# A minibinder on the helical face of adenylate kinase

The surface we followed belonged to an adenylate kinase from Myxococcota. The binder covered a long helix studded with leucines and arginines, an aromatic stretch leading into a loop, and part of another helix beyond. Nothing here was made or tested at the bench: all structures and binding effects were predictions.

The target: MLGERVAIVGSSGSGKSTLARRLRDERGYAWLELDRVHHMAGWTPRPEGEARAEIAAFIDGEPRWVVDGNYAMYRELIWGAADTVVWLDLPRAVVMRSLLGRTLRRLVTREVLYNGNREPWSNLYSLNPERSVLAWSFTRHHAYRAEFLARIDDPRWAHLRWIRVRDRRELERLLTTGEASSGRAP

The starting binder, with 65 residues and three helices: DENFDYEKALKEFKEYAELVKNNEKILDRISDRMLERSLEDPEYFFKNYLKIPLEIMKEEYEKSQ

The binder's first helix met target W121 and V108, its second followed the long helix past R97 and R105, and its third reached from L124 to F138. Each candidate was built on the working design, the best so far, and compared with it. Mutations always refer to the binder.

## The second and third helices

With E24M, L27R and I30V in place, the binder was predicted to hold the target more loosely. Binder E24 had formed a salt bridge with target R105, while L27 and I30 had rested on target L104. No reliable pose emerged, but trading an acid away and adding an arginine beside R105 plausibly spoiled the charge match.

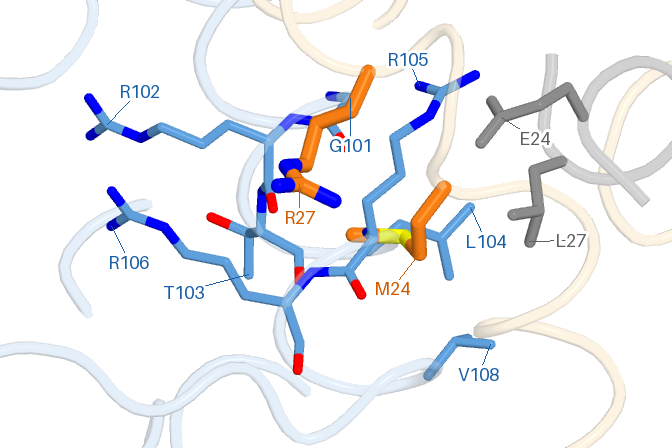
L27R and E24M overlaid on the earlier pose near target L104, R105 and V108, with old side chains gray, new ones orange and target residues blue. Throughout, dashed lines are the polar contacts of just the one model drawn; the text follows the consensus of the predictions, so the two can differ.

The bottom line on Y49W, L50I and M57F was poorer predicted binding. Binder Y49 had hydrogen-bonded to target S132 and the backbone of S122 and S126, L50 had lain against L124 and Y125, and M57 had only grazed the target. Larger or differently branched side chains may have fitted badly, though the model could not place this candidate confidently.

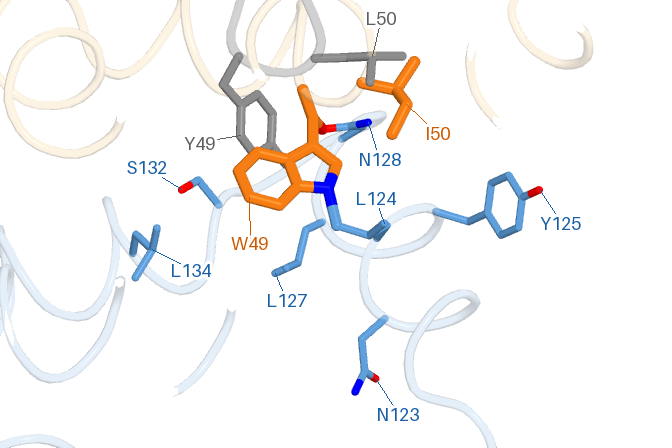
Y49W and L50I beside target N123, L124, Y125 and L134.

The thing to know about S31T, M34L and Y49F was that they greatly strengthened the predicted interaction. Binder positions 31 and 34 went from brushing the target to packing on its L100, with T31 also meeting R97 and G101. F49 gave up the tyrosine's hydrogen bonds but reached L100, as did binder F45. A fuller nonpolar cover over that leucine probably helped, although no single mutation could take the credit. This became the working design.

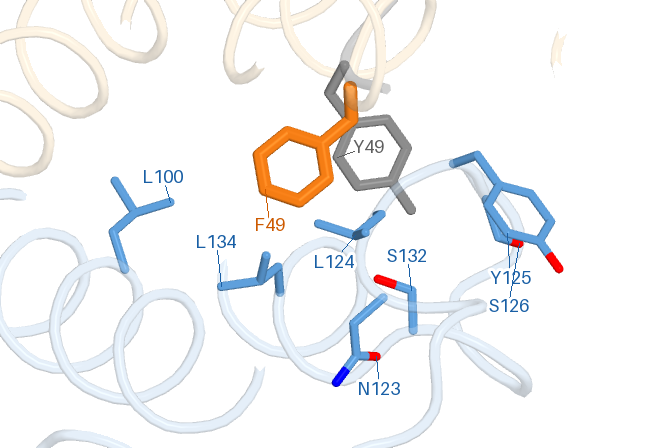
Y49F among target L100, N123, L124 and L134.

For F13M, I30V and T31D, predicted affinity fell sharply. Binder F13 had covered target V108, W121 and L124, I30 had met L104, and T31 had sat against L100 and G101. There was no dependable pose to inspect; lost packing and a charge in a greasy spot were both suspects.

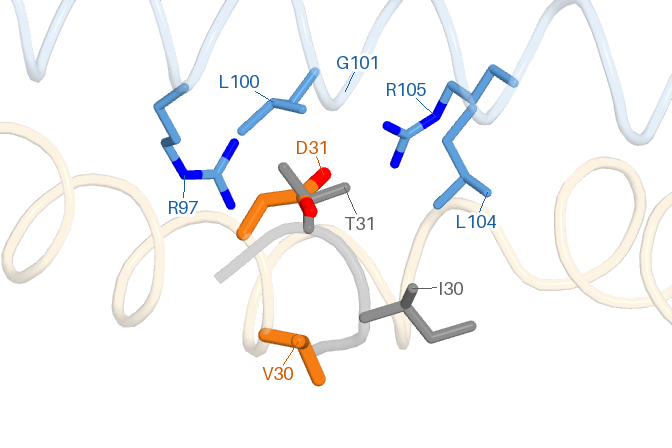
T31D and I30V overlaid on the earlier pose near target L100, G101 and L104.

Once A9D, K21E and T31V went in, the modelled binder held on far more weakly. Binder A9 had made no steady contact, K21 had leaned on target V108, and T31 had packed around G101. The pose became uncertain, and the old contacts did not single out a cause.

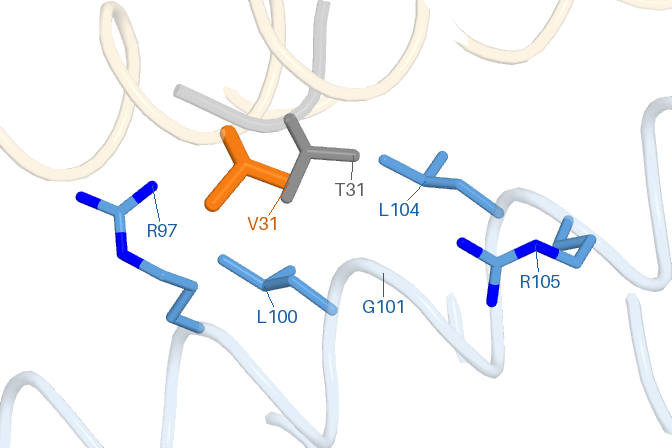
T31V beside target R97, L100 and G101.

## The rim and the patch around target L100

For E36K, Y44R and P53L, the verdict was improved predicted binding, and all three were carried forward. None of these positions had touched the target steadily, and afterwards only L53 grazed target L104 and L124. Contacts explained little here. Replacing a proline may have steadied the third helix, since proline lacks the backbone NH that helices use for hydrogen bonding.

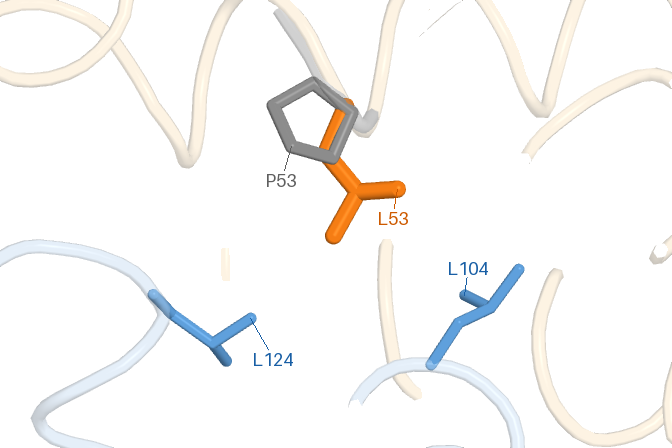
P53L near target L104 and L124.

N3D left the predicted interaction essentially alone. This loop position had no lasting target contact as either asparagine or aspartate, so the added charge presumably had little to act on. The working design stayed as it was.

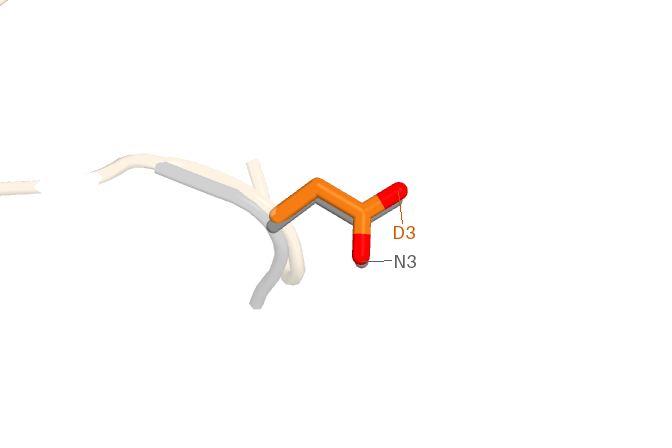
N3D, with the old binder overlaid on the new pose and no target residue close enough to draw.

With K14M, T31S and L34E, computed affinity dropped steeply. Binder K14 had rested on target W121, and T31 and L34 had both covered L100. No trustworthy pose remained, but removing a methyl group and setting a carboxylate against that leucine would both be expected to erode the nonpolar patch.

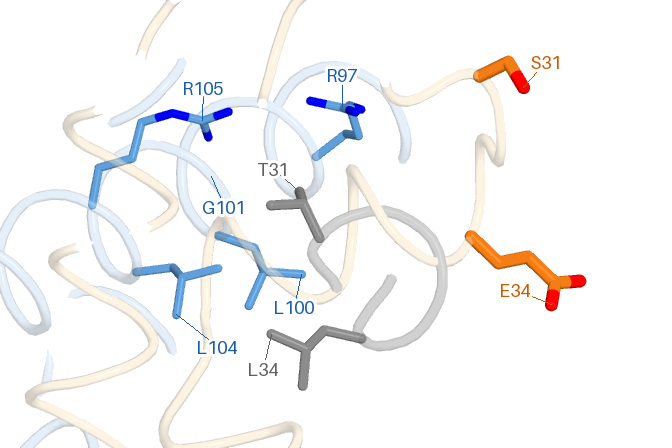
T31S and L34E overlaid on the earlier pose around target L100 and G101.

Once S38L was introduced, the binder was predicted to grip more tightly. The serine had only skimmed target L100 and F138, whereas leucine packed against M96 and F138. The longer nonpolar side chain apparently filled space between two target helices. Here the gain belonged to one mutation, which joined the working design.

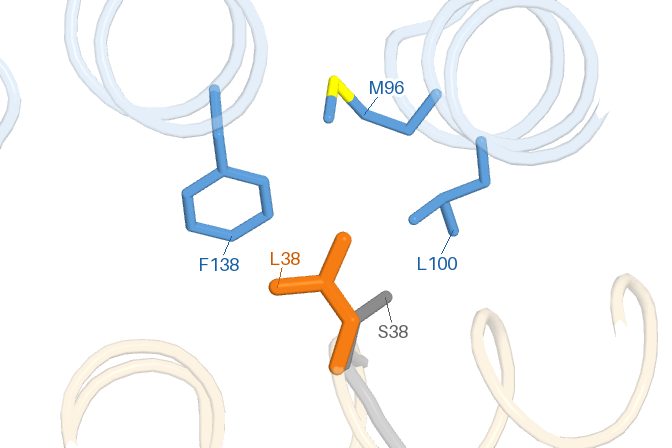
S38L beside target M96, L100 and F138.

The bottom line on A17V, L34W and F46A was much poorer predicted binding. Binder A17 had faced target V108, L34 had covered L100, and F46 had spread across L127, A135 and F138. Crowding at the first two positions or a hollow at the third could have been responsible, but the pose was too uncertain to tell.

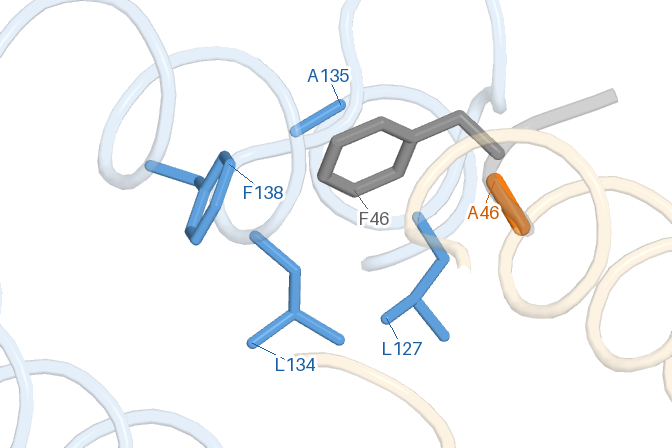
F46A near target L127, A135 and F138.

## The first helix and its neighbors

Y6P, N22D and T31V made little difference to the predicted interaction and were not kept. Binder P6 still met target Y125, and position 22 stayed out of contact. V31, similar in shape to threonine, preserved the packing and added target L104, while binder D28 lost its salt bridge to R97. Valine was therefore tolerable here, which suggested that the earlier loss with T31V owed more to A9D or K21E, although the background had also changed.

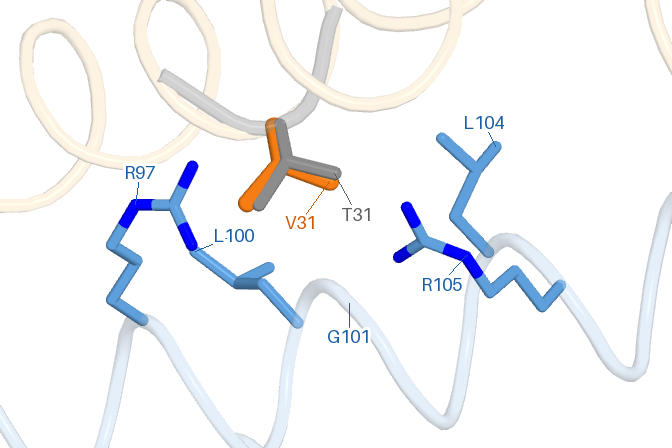
T31V against target R97, L100, G101 and L104.

For L10S, K14M and L50F, predicted affinity stayed about level. The pose shifted, and binder positions 10, 13 and 14 all left target W121. In exchange, S10 hydrogen-bonded to the backbone of target P120, and F50 added packing on L127 while losing the backbone bond to L124. Gains and losses seemed to cancel, and the working design stood.

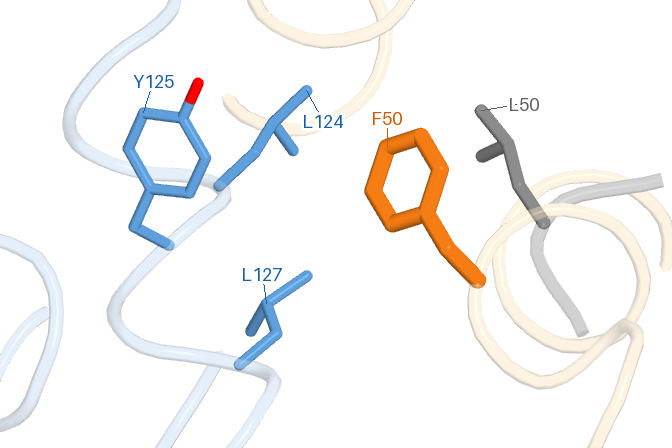
L50F beside target L124, Y125 and L127.

## Around target R97 and F138

With L35F installed, the binder was predicted to bind more loosely. Binder L35 had packed on target M96, R97 and L100, and phenylalanine kept those partners and added A93. The contacts did not account for the loss; perhaps the rigid ring fitted less comfortably than leucine.

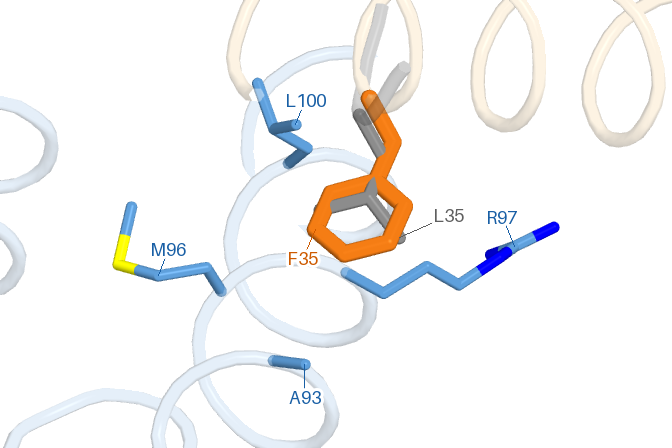
L35F against target A93, M96, R97 and L100.

D28A, D32E and F46L came down to poorer predicted binding. Binder E32 kept the salt bridge to target R97, but A28 lost those to R97 and R105. L46 retained only target A135, giving up F138 and both the packing and the backbone hydrogen bond with L127. Either set of losses could have mattered.

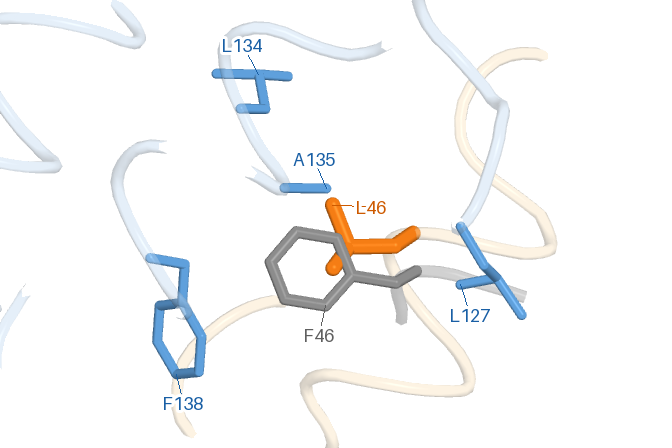
F46L near target L127, A135 and F138.

The thing to know about F46V was that it weakened the predicted interaction by itself. Where phenylalanine had spanned target L127, A135 and F138, valine merely brushed the first two, and the backbone bond to L127 disappeared. Being nonpolar was apparently not enough without the ring's reach.

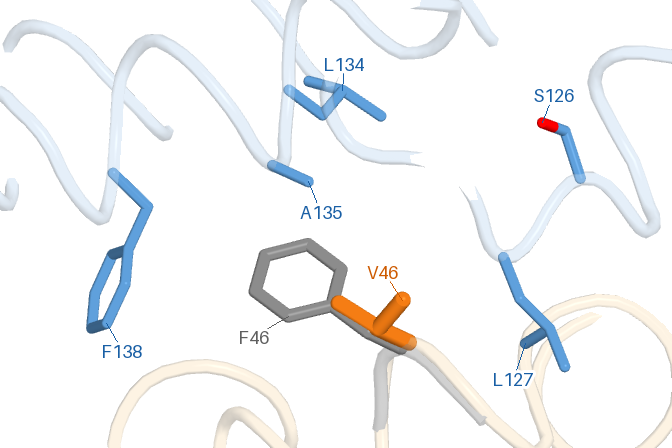
F46V near target L127, A135 and F138.

For T31D alone, expected affinity plunged. Binder T31 had nestled against target R97, L100 and G101, and the aspartate variant had no convincing pose. Despite the nearby arginine, burying a charge there was probably too costly. This mutation could also have sufficed to explain the earlier loss alongside F13M and I30V.

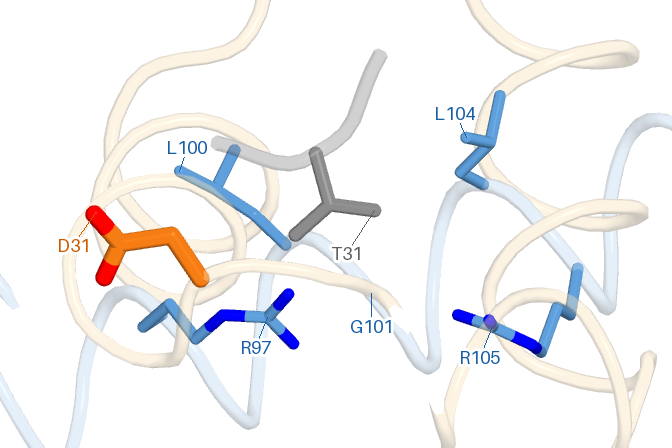
T31D overlaid on the earlier pose near target R97, L100 and G101.

Once I30R, L35F and F46D were combined, the modelled binder held the target far more loosely. Binder I30 had covered target L104, L35 had met M96 and L100, and F46 had lain against L127 and F138. The model found no secure placement, plausibly because charges now faced nonpolar patches, on top of the already unfavorable L35F.

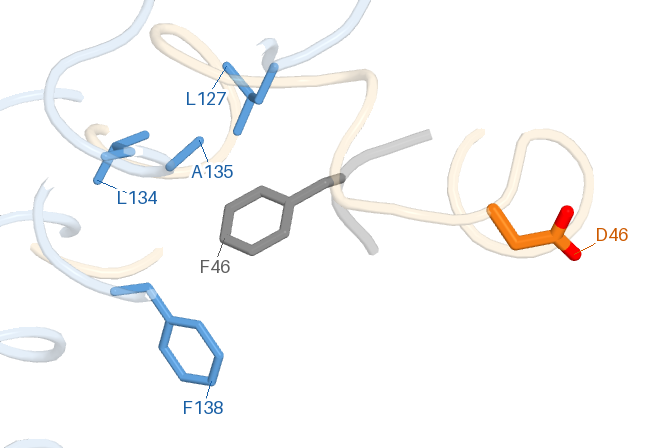
F46D overlaid on the earlier pose near target L127, A135 and F138.

The bottom line on K21Q, L27F and F46Y was weaker predicted binding. Binder Q21 loosened its contact with target V108, F27 picked that residue up, and Y46 kept the ring's packing partners but lost the backbone bond to L127. Binder D28 also lost its salt bridge to target R105. The missing polar bonds may have mattered, but the mutations' effects could not be separated.

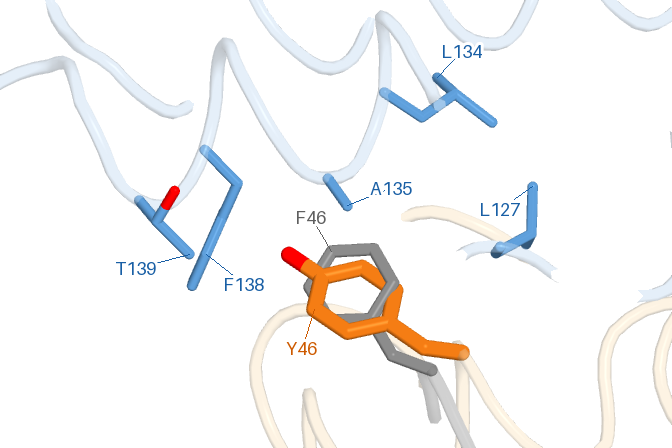
F46Y beside target L127, A135 and F138.

## The whole interface

The best design overall was the one completed by S38L, which also carried S31T, M34L, E36K, Y44R, Y49F and P53L. Its interface was modelled with confidence, and it was predicted to bind far better than the start.

Its sequence: DENFDYEKALKEFKEYAELVKNNEKILDRITDRLLKRLLEDPERFFKNFLKILLEIMKEEYEKSQ

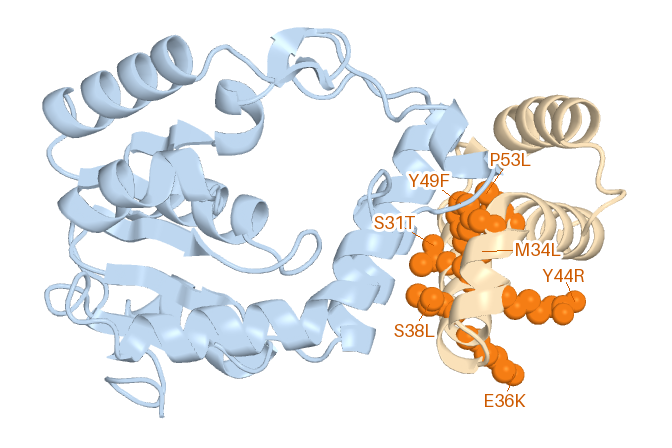
The final complex, with the target pale blue, the binder pale orange and side chains that differ from the start as orange spheres.

What did this target want? The predictions favored a close nonpolar cover over its M96, L100 and L104, supplied by binder L27, I30, L34, L35 and L38. Position 31, against target G101, suited a small, uncharged, branched residue, either threonine or valine. At position 46, phenylalanine was favored for spanning target L127, A135 and F138, with binder F49 and L50 covering L124 nearby.

Beside that core, the favored design paired binder E24, D28 and D32 with target R97 and R105, though these acids were never changed alone. Binder L10, F13 and K14 covered target W121, a contact that a shifted pose could trade for others.

The predictions argued most directly against aspartate at binder position 31, a small side chain such as valine at 46, and phenylalanine at 35. Combined mutations also cautioned against charges at 27, 30, 34 and 46. Overall, the models favored side chains sized to the nonpolar surface, with acids placed to meet the arginines along its edge.